The target was a PIN domain-containing protein from Treponema: MLLASDNGMLLYAVIDTNVLVSAFLKENSVPRYIIDYMYAGKIIPVYNEEIIAEYSAVLHRSKFCFPTESVDIAVDAIQEIGLKFDSISITEPIPDPKDIVFYAVTLNARKQFETYLITGNIKHFPANPFVVTPRQFLDILTQ

The starting binder was a nanobody (VHH): DVQLQASGGGSVQAGGSLRLSCVASQNISSFIFLGWYRQVPGSQRERVALINSNRIKYAGSVEGRFTISRDNAKNSIYLQMNNLKPEDSAVYYCRALSKSNYWGQGTQVTVSS

Predicted complex (target, then binder):
């Protein structure tokens, strides 16, 4: 017998790094609300090691002046709360190589779970209903 | 500053049960998550169970045997451990994550065959 969450609706998401950056930059923003829902257990973050490494590398950049402990806590929380999925090969062209892992991990997770890719740069990815802006995702979560 | 006090460890034969407790010095409803971790000498600390506002998560090796719960009125979390196996022997630590990362001092669980 598996002990499962009592949550009525669980959504899975790969979160583009810039969404995390935006969440750190501005309270009362759509990206911040998404991260708060993730912490509350309503969104299950999906990641792999390459994505985690990018989160850490980008959020620690000196130009953002984010406190090191706050960044470390956020990255740790994603790993602890979330699910790890390996990247897979994709055939669709993605112009920026750094975007490939986000899309590929999303596709792999979608084999098992309804998984979205949350990004402010939806035009950087193949056109699919599961590639959504933060606003679009928040609308899905709160309907 | 948050203090976490873990207790309830001990020695038990395989198939037995133990209940771990962890009392926090402040209200636990504000944390991102609370959890139980365990460590054997020479290995990294591993996650056993997590609880947050809307979700509970278990390590696969303990699913179905262990149950995490919390009592916000007592600022406490618990780990009910049933059908214990020798490979469950470890020091068990409670953890609370918020704006900072807090760990309890650990409690030893020893399961003999």
């Amino acid at each position: 017998m598996l002990l499962a969450s009592d949550n009525g609706m669980l959504l899975y998401a790969v979160i583009d790094t810039n969404v995390l950056v935006s969440a750190f930059l501005k309270e009362n923003s759509v990206p911040r609300y998404i991260i708060d829902y993730m912490y509350a257990g309503k969104i299950i973050p999906v990641y792999n090691e390459e994505i985690i490494a990018e989160y850490s590398a980008v959020l620690h950049r000196s130009k953002f002046c984010f406190p090191t402990e706050s960044v470390d806590i956020a990255v740790d929380a994603i790993q602890e709360i979330g699910l790890k999925f390996d990247s897979i090969s994709i055939t669709e062209p993605i112009p920026d190589p750094k975007d490939i892992v986000f899309y590929a991990v999303t596709l792999n997770a979608r084999k098992q779970f309804e998984t979205y890719l949350i990004t402010g740069n939806i035009k950087h990815f193949p056109a699919n209903p599961f590639v959504v802006t933060p606003r679009q995702f928040l609308d899905i979560l709160t309907q | 500053d948050v203090q976490l006090q873990a207790s309830g460890g001990g020695s038990v034969q395989a198939g037995g049960s133990l209940r771990l407790s962890c009392v926090a010095s402040q209200n636990i409803s504000s944390f991102i998550f609370l959890g139980w971790y365990r460590q054997v000498p020479g290995s990294q600390r591993e996650r056993v169970a997590l609880i947050n506002s809307n979700r509970i998560k278990y390590a696969g090796s303990v699913e179905g045997r262990f149950t995490i719960s919390r009592d916000n009125a007592k600022n406490s979390i618990y780990l009910q451990m049933n059908n214990l196996k020798p490979e469950d022997s470890a020091v068990y630590y409670c953890r609370a994550l918020s704006k900072s990362n807090y760990w309890g001092q650990g409690t030893q669980v020893t399961v003999s065959s």

The site centred on helical target residues Met38 to Ala40 and Glu69 to Ile81. Target Glu80 was its hub, forming a salt bridge with binder Arg47 and a hydrogen bond with binder Tyr37 while lying against binder Phe33 and Leu50. The nanobody's CDR2 loop met the region around target Ala40, and CDR3 reached target Ile73, Asp76 and Ala77. Numbering is sequential along each chain and follows no antibody scheme. All structures and outcomes here were computed, not measured, and real binding may differ.

The first trial, K57R+L97R+S100M, was predicted to be very harmful relative to the starting design, which served as the template, or best design so far. Binder Lys57 had hydrogen-bonded to the backbone of target Glu80 and Gly82, and Leu97 had rested on target Ile73 and Ala77. The variant could not be placed reliably. Arginine may have suited that nonpolar patch badly, though its effect was not isolated.

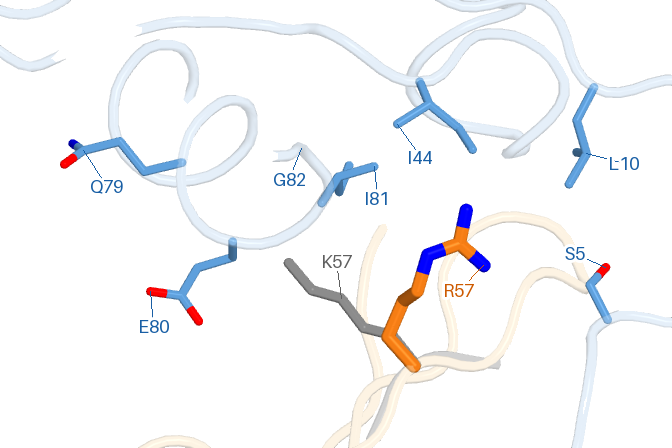
K57R overlaid on the template's pose near target Glu80 and Gly82, with the old side chain gray, the new one orange and target residues blue. These views use one predicted model apiece and draw its polar contacts as dashes; the text goes by what most predictions agree on, which may be fewer bonds.

N52D+K99Y+S100G gave a far poorer predicted binder, with no dependable binding geometry. Binder Asn52 had hydrogen-bonded to the backbone of target Tyr39, whereas positions 99 and 100 only grazed the target. Aspartate lacks asparagine's donor group, which offered one possible explanation.

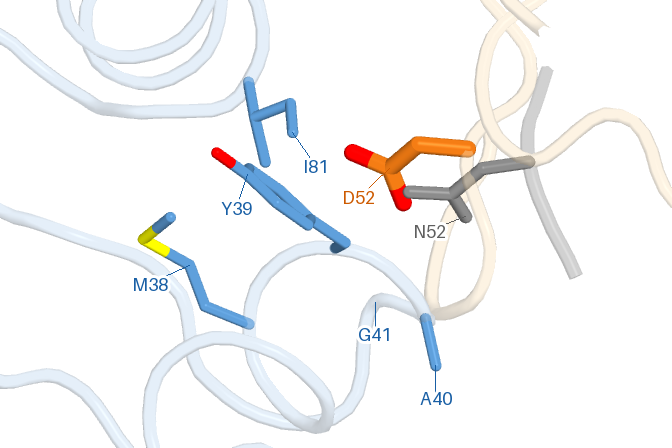
N52D overlaid on the template's pose near target Tyr39 and Ile81.

K57N+L97M+S100F was also predicted to be very harmful, and its placement was uncertain. Asparagine may have been too short to reach the target backbone as Lys57 had, or the new CDR3 side chains may have fitted poorly around target Ile73.

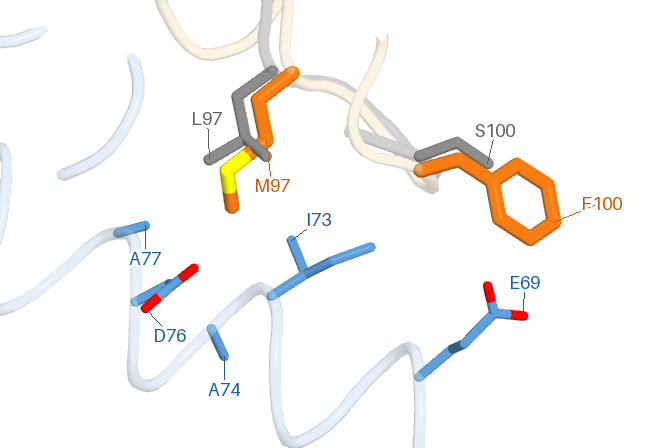
L97M and S100F beside target Glu69, Ile73 and Ala77.

The single replacement N54H was predicted to be harmless but no improvement. Histidine kept the backbone-to-backbone hydrogen bond with target Ala40 and the packing against Ala40, Gly41 and Lys42. It bonded to target Asp6, while bonds to Ser5 and Asn7 and another to Ala40 disappeared.

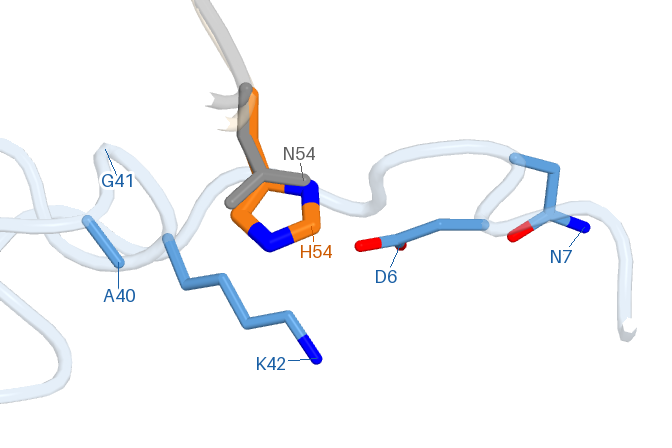
N54H among target Asp6, Ala40 and Lys42.

N54E likewise left predicted binding about the same and was not adopted. Glutamate kept and lost the same contacts as histidine, but formed a salt bridge with target Lys42. Nearby, binder Ser53 traded packing on target Ala40 for a hydrogen bond to its backbone. Gains and losses apparently balanced.

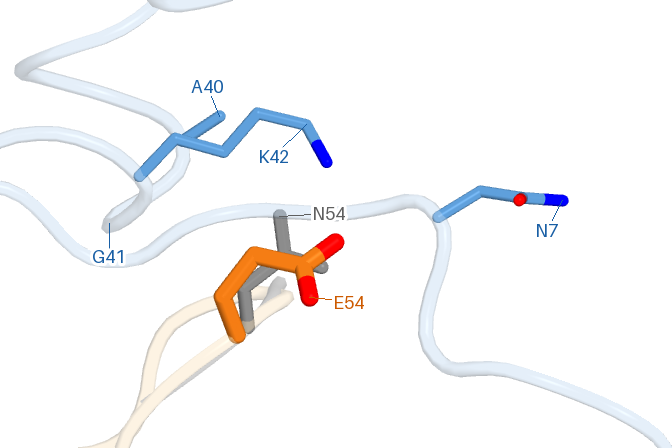
N54E beside target Ala40, Gly41 and Lys42.

A much poorer predicted binder came from N52S+R55N+S100I. Binder Arg55 had lain against target Ile44 and hydrogen-bonded to the backbone of Ile81. Shortening both it and Asn52 could have put their backbone partners out of reach, but no reliable complex emerged to show this.

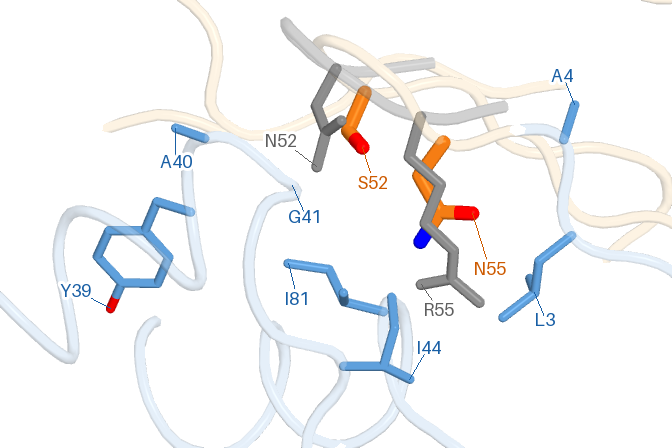
R55N and N52S near target Tyr39, Ile44 and Ile81.

F33L+S53T+Y58L was predicted to be harmful. Leucine at binder position 33 still touched target Ile81 but lost the ring's contact with Glu80. Thr53 only brushed target Ala40, and Leu58 gave up tyrosine's packing on target Leu3. Any of these losses could have contributed.

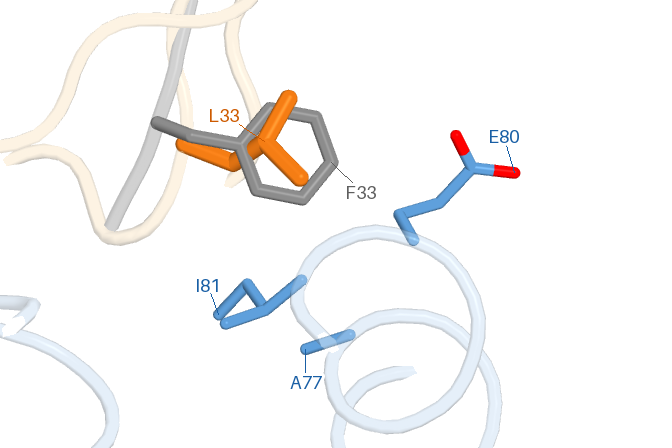
F33L beside target Ala77, Glu80 and Ile81.

The trial of L50K+N54L+K57R produced a far poorer predicted binder that found no convincing position on the target. Binder Leu50 had packed against target Glu80. Lysine offered a complementary charge, but Arg47 already supplied one, so nonpolar packing may have been more useful there. The other replacements could also have been responsible.

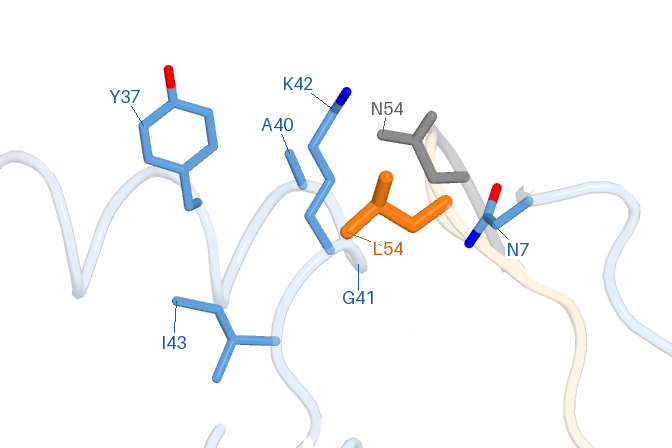
N54L overlaid on the template's pose near target Ala40 and Lys42.

N52K+N54Y+L97V was predicted to do great harm, again leaving the geometry unresolved. Lysine was perhaps too long to reproduce the bond from binder Asn52 to target Tyr39, and valine had less reach than leucine toward target Ile73 and Ala77.

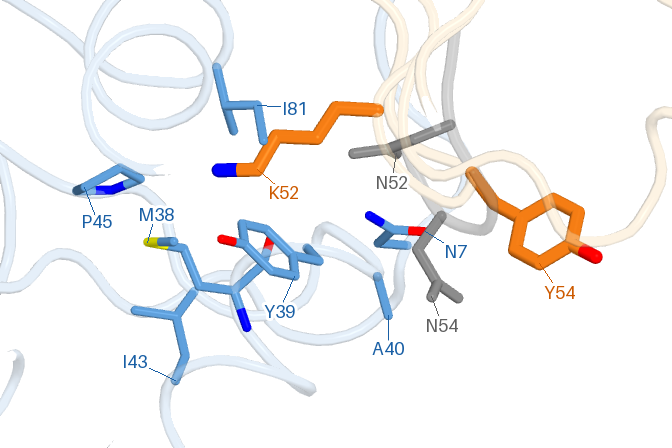
N52K and N54Y overlaid on the template's pose near target Tyr39 and Ala40.

N54E+S98G+S100G was predicted to be helpful and became the template. Binder Glu54 again paired with target Lys42, and binder Ile32 gained packing on target Ala77. The glycines, like the serines before them, only skimmed the target near Ile73. Because N54E alone had been neutral, the benefit probably involved one or both glycines, whose flexibility may have let the loops settle differently.

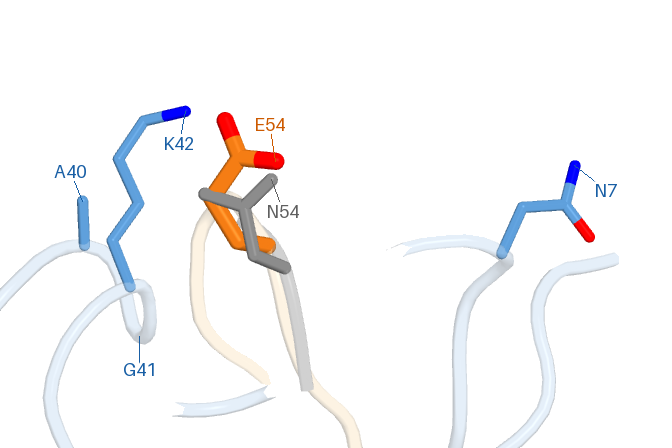
N54E with target Asn7, Ala40, Gly41 and Lys42.

Against this new template, R55Y was a far poorer predicted binder. Tyrosine preserved the contacts with target Gly41, Ile44 and the Ile81 backbone, and even added Leu2, but the nanobody shifted on the target. The contacts did not explain the loss; arginine's charge or flexibility may have mattered.

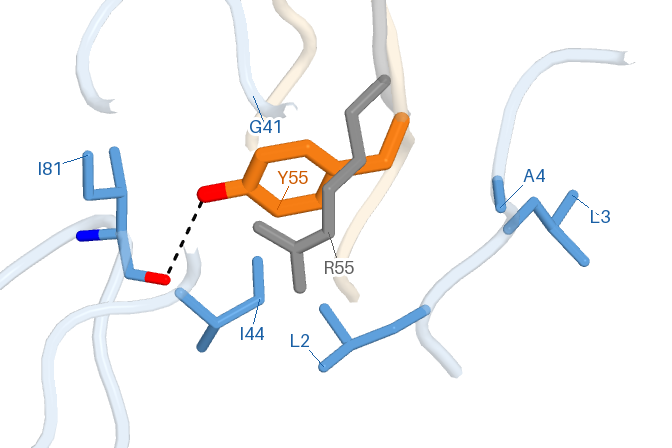
R55Y among target Leu2, Gly41, Ile44 and Ile81.

E54R+K99Y+G100S was predicted to be strongly harmful. Binder Arg54 formed a salt bridge with target Asp6 but brought positive charge close to Lys42, formerly glutamate's partner. The nanobody moved, separating its Phe33 from target Ile81 and breaking the bond from its Asn52 to target Tyr39. A new hydrogen bond from Ser100 to target Glu69 apparently could not compensate.

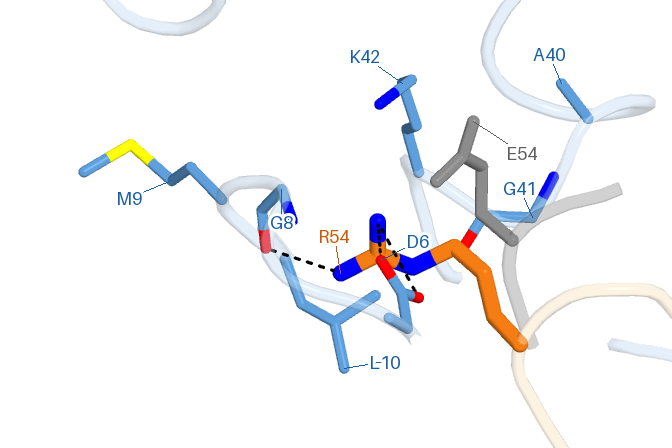
E54R near target Asp6, Gly41 and Lys42.

F33N alone made a much poorer predicted binder, with no trustworthy placement. The binder's phenyl ring had covered target Glu80 and Ile81, and a small polar amide presumably could not replace that broad nonpolar surface.

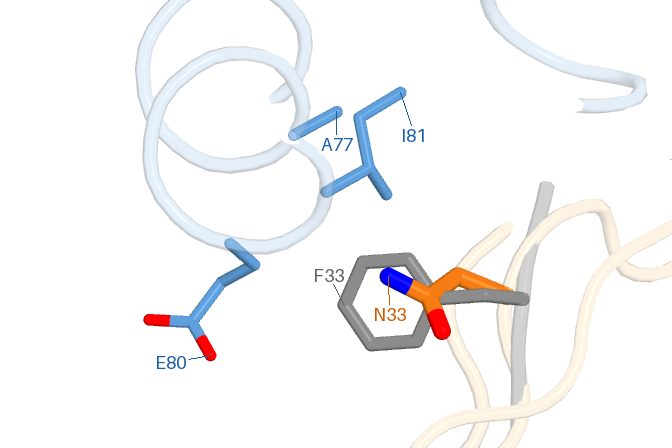
F33N overlaid on the template's pose near target Glu80 and Ile81.

S53G yielded a better predicted binder and was carried into the template. Binder position 53 now scarcely met target Ala40, and Glu54 lost its backbone bond to Ala40 and its packing on Ala40 and Gly41. In exchange, binder Asn52 packed against target Ile81. Glycine may have let CDR2 relax toward the centre of the site, although the contacts alone did not account for the gain.

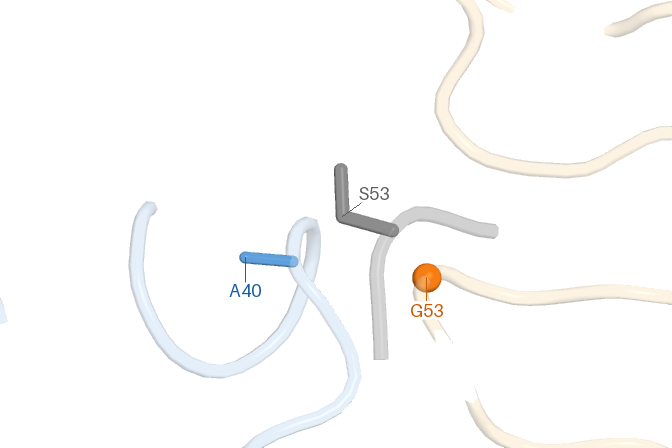
S53G beside target Ala40.

F33K+I56T+K57R was predicted to be very harmful, and no reliable complex was obtained. Binder Ile56 had been marginal to the interface, so likelier causes were the loss of the ring over target Ile81 or disturbance of the bonds from Lys57 to the target backbone.

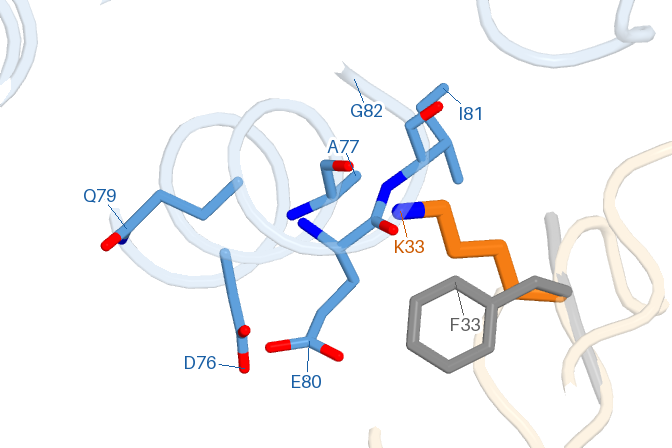
F33K overlaid on the template's pose near target Ala77, Glu80 and Ile81.

E54D was predicted to be harmless, with no gain, and the template stood. Binder Glu54 no longer held any steady target contact, and aspartate only brushed target Lys42, so shortening the side chain probably had little to disrupt.

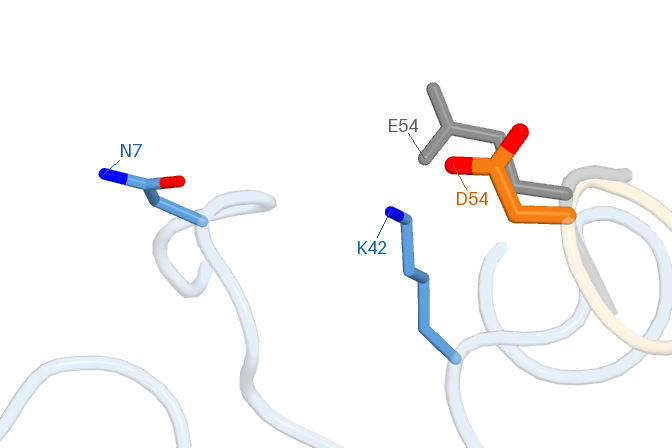
E54D near target Asn7 and Lys42.

G98I gave a far poorer predicted binder. Isoleucine touched target Ile73 as lightly as glycine had, while binder Ile32 lost its packing on target Ala77. That contact had arrived with the CDR3 glycines, suggesting that a branched side chain here disturbed the neighbouring loop.

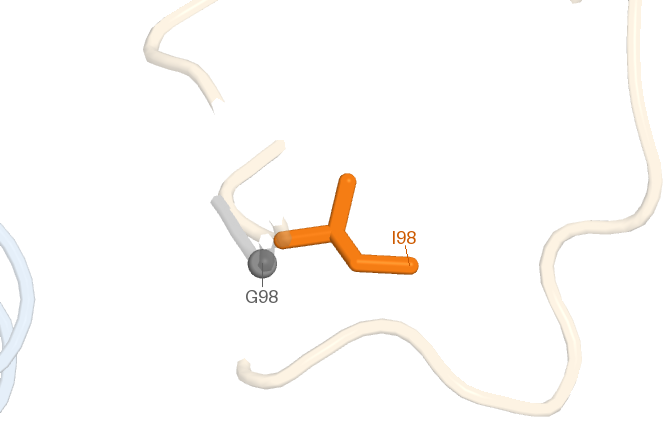
G98I, with no target residue close enough to be drawn.

The best design overall carried S53G+N54E+S98G+S100G. It was a far better predicted binder than the start, and its interface was modelled with confidence.

Its sequence was: DVQLQASGGGSVQAGGSLRLSCVASQNISSFIFLGWYRQVPGSQRERVALINGERIKYAGSVEGRFTISRDNAKNSIYLQMNNLKPEDSAVYYCRALGKGNYWGQGTQVTVSS

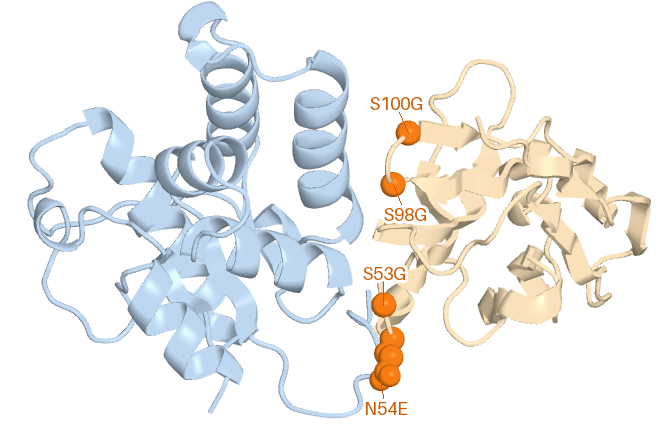
The final complex, with the target pale blue, the binder pale orange and the side chains that differ from the start as orange spheres.

The predictions favored a binder that surrounded target Glu80 with a positive Arg47, a hydrogen-bonding Tyr37, a nonpolar Leu50 and an aromatic Phe33, whose ring also covered target Ile81. The binder's Asn52, Arg55 and Lys57 supplied hydrogen bonds to the target backbone, and Arg95 paired with target Asp76. Aliphatic Ile32 and Leu97 between them covered target Tyr39, Ile73 and Ala77. Among these binder residues, only Phe33 and Arg55 were tested singly; the rest were changed in combinations or never changed.

At the margins, the predictions favored glycine at binder position 53 and the glycine pair at 98 and 100, while position 54 tolerated several polar or acidic side chains. They argued against a small polar residue at 33, tyrosine at 55 and branched bulk at 98, and less certainly against positive charge beside target Lys42 or replacement of the binder's Asn52, Lys57 and Leu97.